Target: a RinA family phage transcriptional regulator from Methylomusa anaerophila.

Target sequence: MAVCIKKHRLSKNTFKYVEQEIRQYKNNLKELSRLKNDIILETPEKQEGRSNSVGNSTASKAVKISMDRKIIELEKIQKAIEKTYHRLCHDKQSIMEEYWQSRYTTAGLAYKLGVDERTIRRWKQYIVYSVAAELNYL

Starting minibinder sequence: PSNLSDEETQIMLAIMQANPDFKEMVDEIVAESSEEEIELKLDEFVGYLFFIMEENGMSITSEDGDFLFEQFKALVQ

Here is the predicted structure of the unmutated complex.
């Protein structure tokens, strides 16, 4: 029996946080690339007589990236958004692309998609909760 | 005569059975909201229920959303 319904609504603060992360998706992708590139492009430090530093190997840089807490957090959020996006039907994908990424108004998007503004608001709620679930905030 | 389809009846029953706090949640929305905000907040609650019902394997249509909204609106009056 699958009666595992999550009864608690997101707090206003958590809802706004998740919505903000959706809005920042493209900026977060750029930040992720920058953080990884900073690690990859680090110049080897000169060490006390140990010129063949293992710390500069490709494997060592991969470990640094995998352990960077900011990279880990941003990748978790990125993956949650992408997993949600790929599960959505086309109309809901349009909300993620147009409303949050391109800043269409609710009225403009409703007109473009041929639906009521109520439908846009309901789909926004659904998407934010779906991302929150992927992040284990429910 | 009742206008509830089999699907509408199942949705209503599933929500009520799976959400023993359903009335409390609607009451909280009413208590926290001005009269001008209540319809908007009920619409947002329908969006939350879309998510909950899909997690339980029920497909929810736009017509189901309109049905749920009207039921909740009736509770406010």
């Amino acid at each position: 029996m699958a009666v595992c319904i999550k009864k608690h609504r997101l707090s206003k603060n958590t809802f706004k946080y998740v919505e903000q992360e959706i809005r920042q998706y493209k900026n977060n992708l750029k930040e992720l690339s920058r953080l990884k590139n900073d690690i990859i492009l680090e110049t080897p430090e000169k060490q006390e007589g140990r010129s063949n530093s293992v710390g500069n190997s490709t494997a060592s840089k991969a470990v640094k990236i995998s352990m960077d807490r900011k990279i880990i957090e941003l990748e978790k959020i990125q993956k949650a958004i992408e997993k949600t996006y790929h599960r959505l039907c086309h109309d809901k994908q349009s909300i993620m692309e147009e409303y949050w990424q391109s800043r269409y108004t609710t009225a403009g998007l409703a007109y473009k998609l041929g639906v009521d503004e109520r439908t846009i608001r309901r789909w926004k709620q659904y998407i934010v909760y779906s991302v929150a679930a992927e992040l284990n905030y429910l | 005569p009742s206008n509830l389809s089999d699907e509408e009846t199942q949705i209503m029953l599933a929500i009520m059975q799976a959400n023993p706090d359903f009335k409390e949640m609607v009451d909280e929305i009413v208590a926290e909201s001005s009269e001008e905000e209540i319809e908007l907040k009920l619409d947002e609650f329908v969006g939350y229920l879309f998510f909950i019902m899909e997690e339980n394997g029920m497909s929810i249509t736009s017509e189901d959303g309109d049905f749920l909204f009207e039921q909740f609106k009736a509770l406010v009056q």

All structures and binding outcomes here were computed rather than measured.

## Round 1: I15F and F51L

With I15F and F51L, predicted affinity fell sharply. Binder I15, in helix 1, had made no consistent contact, but F51, in helix 3, had nestled against target Y126, Y129, S130, A133 and L138. The variant could not be placed reliably on the target. Losing an aromatic ring from that largely hydrophobic patch was a plausible cause, though the replacements were not separated here. The start remained the running best.

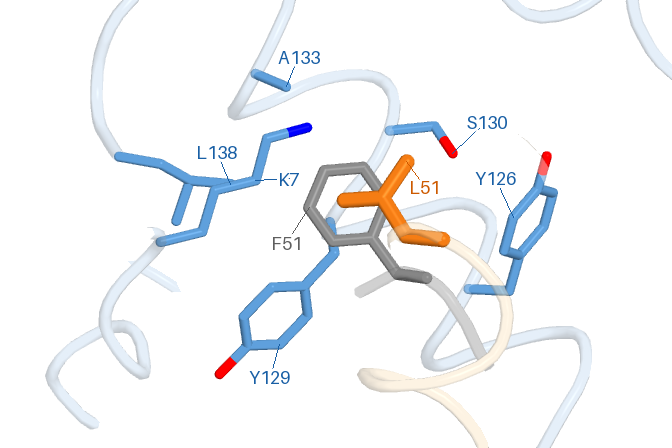
F51L beside target Y126, Y129 and L138, with the old side chain gray, the new one orange and target residues blue. In every panel, a dashed line is a polar contact in that particular model; a bond that most other predictions lack is treated as absent in the text.

## Round 2: S62N

S62N was logged as a tighter predicted binder than the running best. In binder helix 4, serine had only grazed target T119 and R122, whereas asparagine rested against T119, probably thanks to its longer reach. Elsewhere, target R118 gained a salt bridge with binder D43 and contact with binder F69, and binder M25 met target K7. S62N was carried forward.

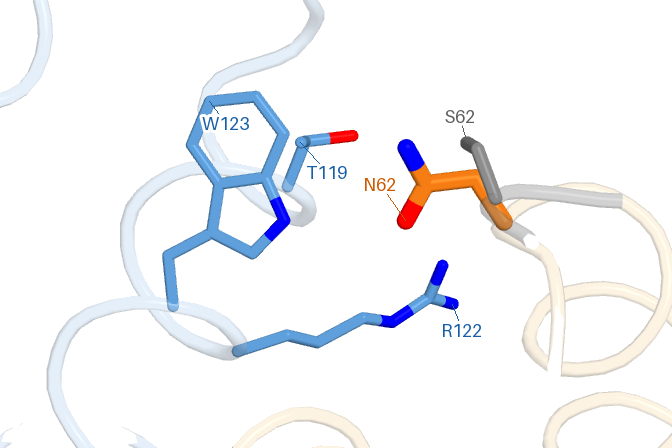
S62N with target T119, R122 and W123.

## Round 3: F51L

The F51L variant was predicted to lose much of its affinity. With leucine replacing the ring that had lain against target Y126, Y129 and their neighbors, again no dependable binding arrangement emerged. This time the replacement stood alone, suggesting that the patch needed phenylalanine's broad, flat surface as well as its hydrophobicity. F51 was kept.

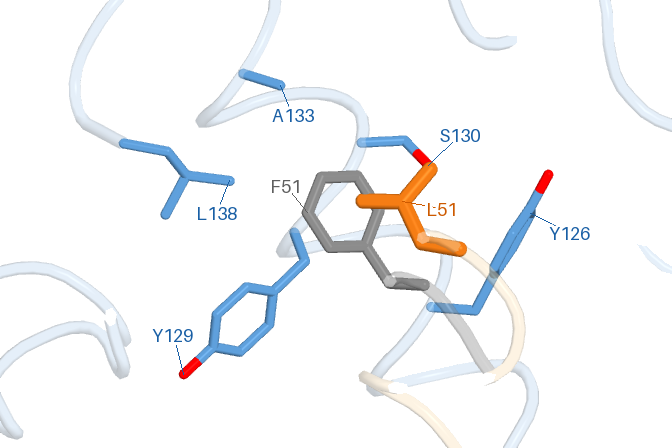
F51L with target Y126, Y129, S130, A133 and L138.

## Round 4: P20E and Y48F

The bottom line on P20E with Y48F was greatly improved predicted binding. In binder helix 2, P20 had lacked a regular partner, while E20 formed a salt bridge with target K6. In helix 3, F48 stayed against target H8, R9 and Y129 but gave up tyrosine's hydrogen bond to the H8 backbone.

The binder shifted, and its N19 and D21 formed hydrogen bonds to the backbone of target K7 and R9, respectively. The M25 and F69 contacts gained in round 2 disappeared. A better fit along the target's basic loop may have driven the gain, but neither replacement could be credited alone. Both entered the running best.

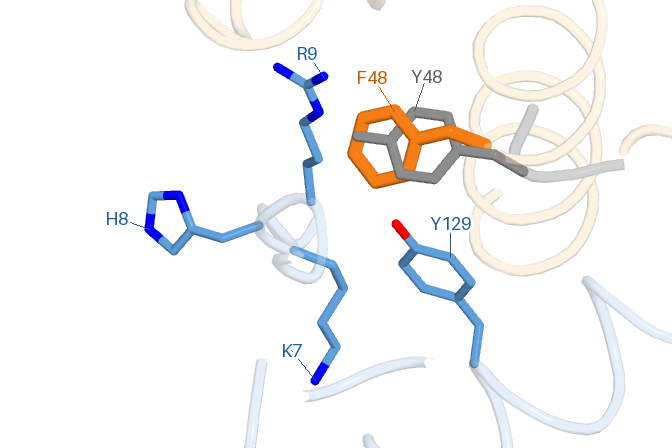
Y48F with target K7, H8, R9 and Y129.

## Round 5: E36D

For E36D, the computed binding verdict was strongly unfavorable. Neither side chain at this binder helix 3 position engaged the target consistently. Yet the binder moved toward target I5 and K6, and its N19 and D21 lost their hydrogen bonds. The contacts did not explain why a shorter side chain here should do that. E36 was retained.

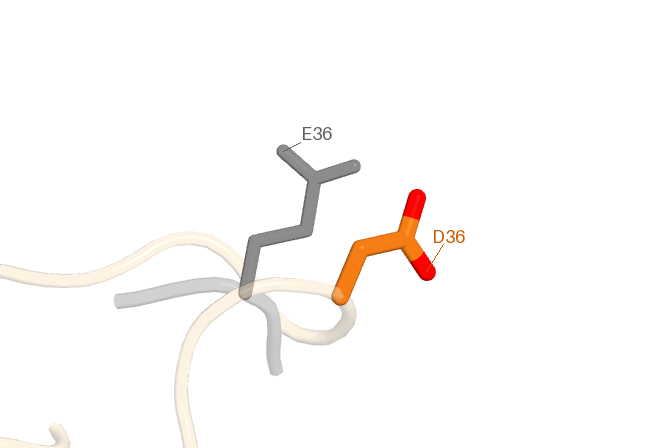
E36D, with no target residue near enough to draw.

## Round 6: F51Y and N62D

In the predictions, F51Y with N62D looked like a much worse binder than the running best. Binder Y51 still met target Y126, Y129 and L138, but exchanged K7 for S130. Binder N62 had leaned on target R118 and hydrogen-bonded to T119 and R122, while D62 only skimmed that region. Binder N19 and D21 also lost their hydrogen bonds. Either a hydroxyl in a hydrophobic patch or the loss of asparagine's hydrogen-bond donor could have been costly. Both replacements were dropped.

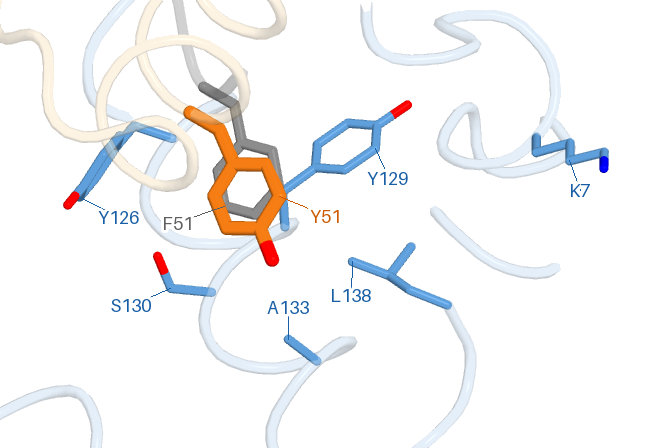
F51Y with target K7, Y126, Y129, S130 and L138.

## Round 7: D21Y

As a result of D21Y, modelled affinity dropped steeply. Binder D21 had lain against target R9 and hydrogen-bonded to its backbone. Tyrosine settled against target I5 and K6 instead, and in the shifted complex binder M25 and E28 also lost hold of R9. The small, acidic side chain seemed better suited to that arginine than a bulky ring. D21 stayed.

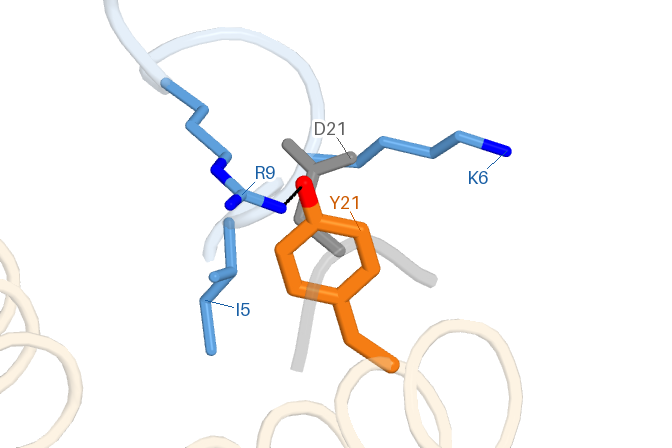
D21Y with target I5, K6 and R9, the old binder overlaid on the new pose.

## Round 8: F51M and E55D

F51M with E55D went down as a far looser predicted binder than the running best. Binder M51 reached target Y126 and Y129 but no longer K7 or L138, and shortening binder E55 removed a faint contact with target K7. As in round 3, a nonaromatic side chain appeared to fill the patch poorly, although E55D could have contributed. Neither was kept.

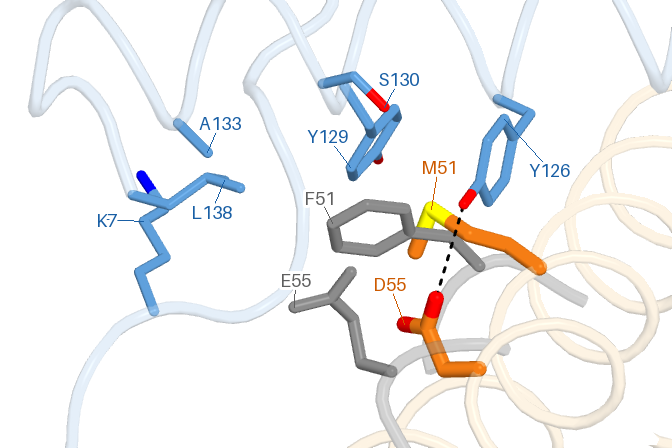
F51M and E55D with target K7, Y126, Y129 and L138.

## Round 9: V30L

The V30L variant was expected to roughly match the affinity of the running best. Neither valine nor leucine at this binder helix 2 position made lasting contact with the target, which probably explained the tolerance. The running best kept V30.

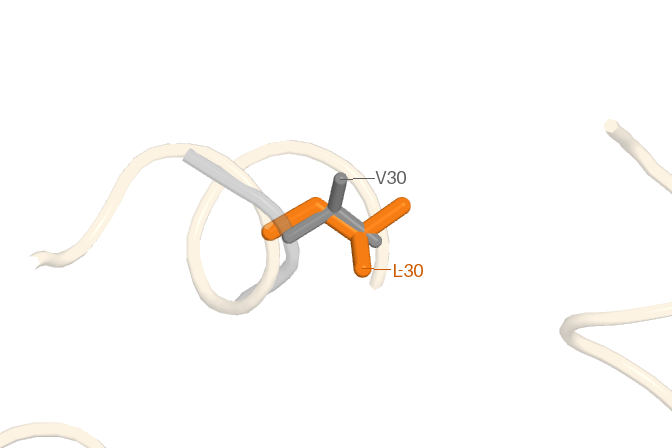
V30L, with no target residue within drawing range.

## Round 10: E44Q and F50W

E44Q with F50W came down to much poorer predicted binding. In binder helix 3, Q44 sat more firmly against target Q125, and W50 added target W123 to the R122 and Y126 contacts of F50. However, the binder shifted, losing hydrogen bonds from its N19 to target K7 and its N62 to target T119. The larger ring may have displaced it, or the lost negative charge may have mattered. The pair was discarded.

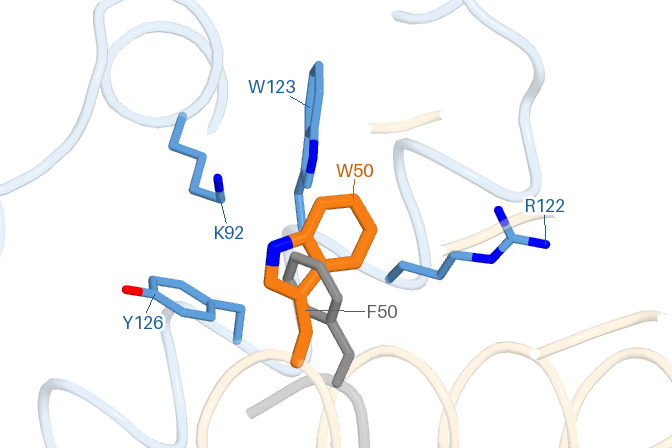
F50W with target K92, R122, W123 and Y126.

## Round 11: E28R

The modelled verdict on E28R was heavily against binding. E28, in binder helix 2, had formed a salt bridge with target R9, whereas arginine found no stable partner. The hydrogen bonds from binder N19 and D21 vanished too. Reversing the charge likely turned attraction to the basic loop into repulsion. E28 was retained.

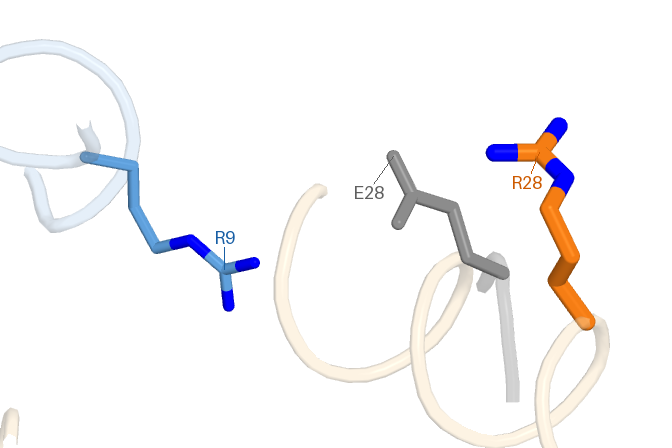
E28R with target R9.

## Round 12: E54M

The E54M variant looked, by computation, like a far weaker binder than the running best. In binder helix 3, methionine preserved glutamate's contact with target Y126 and added W123. As the complex rearranged, binder N62 switched a hydrogen bond from target T119 to W123, and binder N19 and D21 lost theirs. The extra hydrophobic contact apparently did not compensate. E54 stayed.

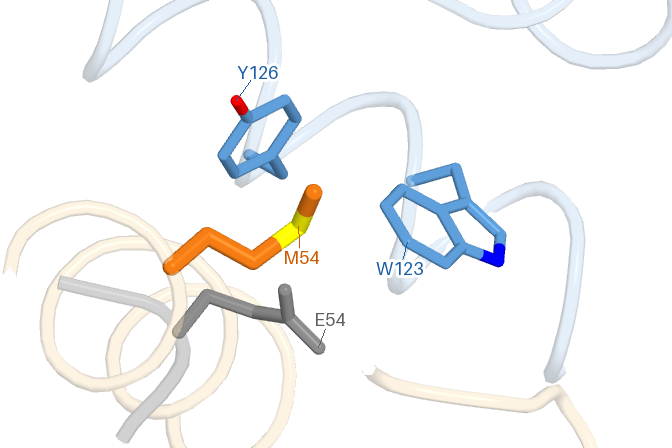
E54M with target W123 and Y126.

## Round 13: E44K and F48Y

After E44K and F48Y, predicted affinity decreased greatly. Binder E44 had brushed target R9 and Q125, and K44 lay against Q125. Binder Y48 still met target H8, R9 and Y129 without regaining its earlier hydrogen bond, while those from binder N19 and D21 were lost. The restored hydroxyl or a positive charge near R9 might have unsettled the fit along the loop. Neither replacement was adopted.

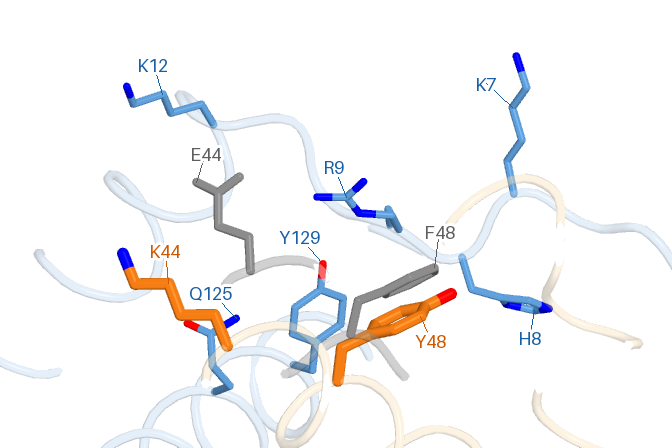
F48Y and E44K with target H8, R9, Q125 and Y129.

## Round 14: M25Q and N56S

M25Q with N56S was entered as a looser predicted binder than the running best. Binder M25 had rested on target R9, whereas Q25 touched H8 and hydrogen-bonded to the K7 and R9 backbone. Binder N19 and D21 lost their bonds to those same residues, so the new bonds seemed an exchange rather than a gain. Binder S56 also lacked the contact N56 had made with target C4. The running best was unchanged.

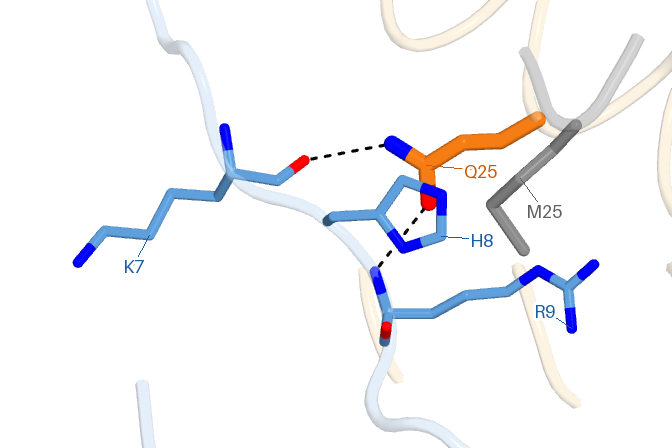
M25Q with target K7, H8 and R9.

## Round 15: E28F and F48H

The variant with E28F and F48H was predicted to lose a great deal of affinity. Binder F28 replaced the salt bridge to target R9 with a glancing contact. Binder H48 hydrogen-bonded to the target H8 backbone and stayed against R9 and Y129, but binder N19 and D21 again let go. Round 11 made the missing acid a plausible cause, without clearing the smaller, more polar ring. Both were set aside.

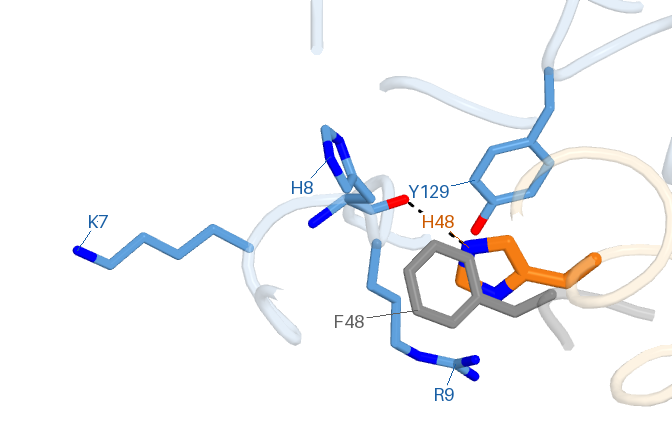
F48H with target K7, H8, R9 and Y129.

## Round 16: S5T and N62S

The upshot of S5T with N62S was much weaker computed binding. Binder position 5, in a loop, had no persistent target contact in either form. Binder S62 scarcely reached target T119 and R122, where asparagine had made hydrogen bonds, and binder N19 and F51 lost target K7. This agreed with round 2, though an effect of S5T was not excluded. Neither was carried forward.

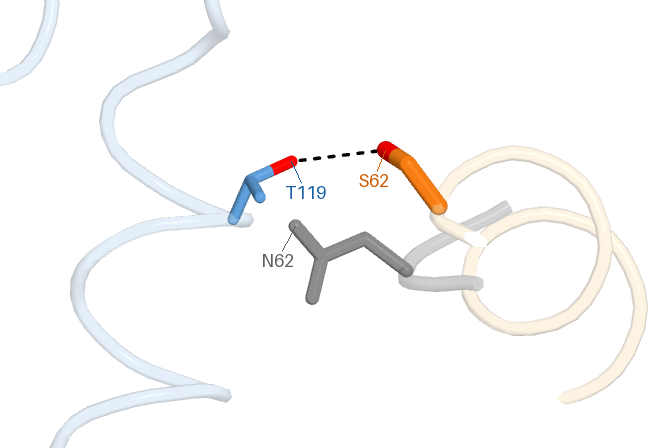
N62S with target T119, the old binder superimposed on the new pose.

## The final design and what the predictions favored

The best design overall came from round 4. It carried P20E, Y48F and S62N and was predicted to bind far better than the start, with a confidently modelled interface.

Final sequence: PSNLSDEETQIMLAIMQANEDFKEMVDEIVAESSEEEIELKLDEFVGFLFFIMEENGMSITNEDGDFLFEQFKALVQ

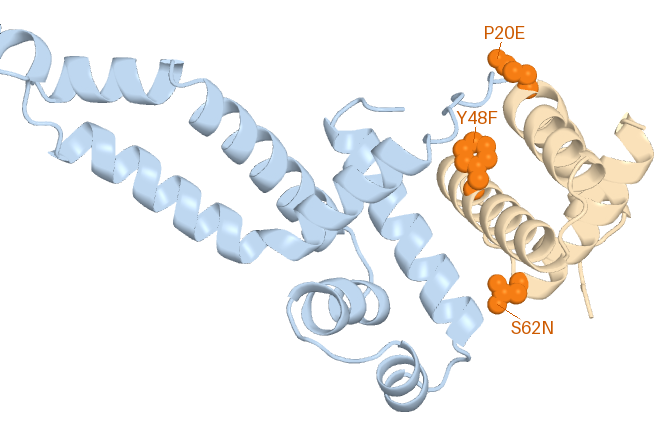
The whole final complex, with the target pale blue, the binder pale orange and side chains that differ from the start as orange spheres.

The predictions favored an aromatic center on binder helix 3: F51 against target Y126, Y129 and L138, F48 against H8, R9 and Y129, and F50 against R122 and Y126. The case for phenylalanine was most direct at position 51.

Around that center, they favored acidic and amide side chains. Binder E20, E28, D43 and D66 paired with target K6, R9, R121 and R118, respectively. Binder N19 and D21 held the backbone of the target's basic loop, and asparagine at position 62 reached target T119 and R122 better than serine did.

The predictions argued against removing the ring at 51, giving up the acids facing target R9, or adding hydrophobic bulk at 21 or 54. New contacts generally failed to make up for a shift that broke the N19 and D21 hydrogen bonds, and even the conservative E36D, away from the interface, produced such a shift.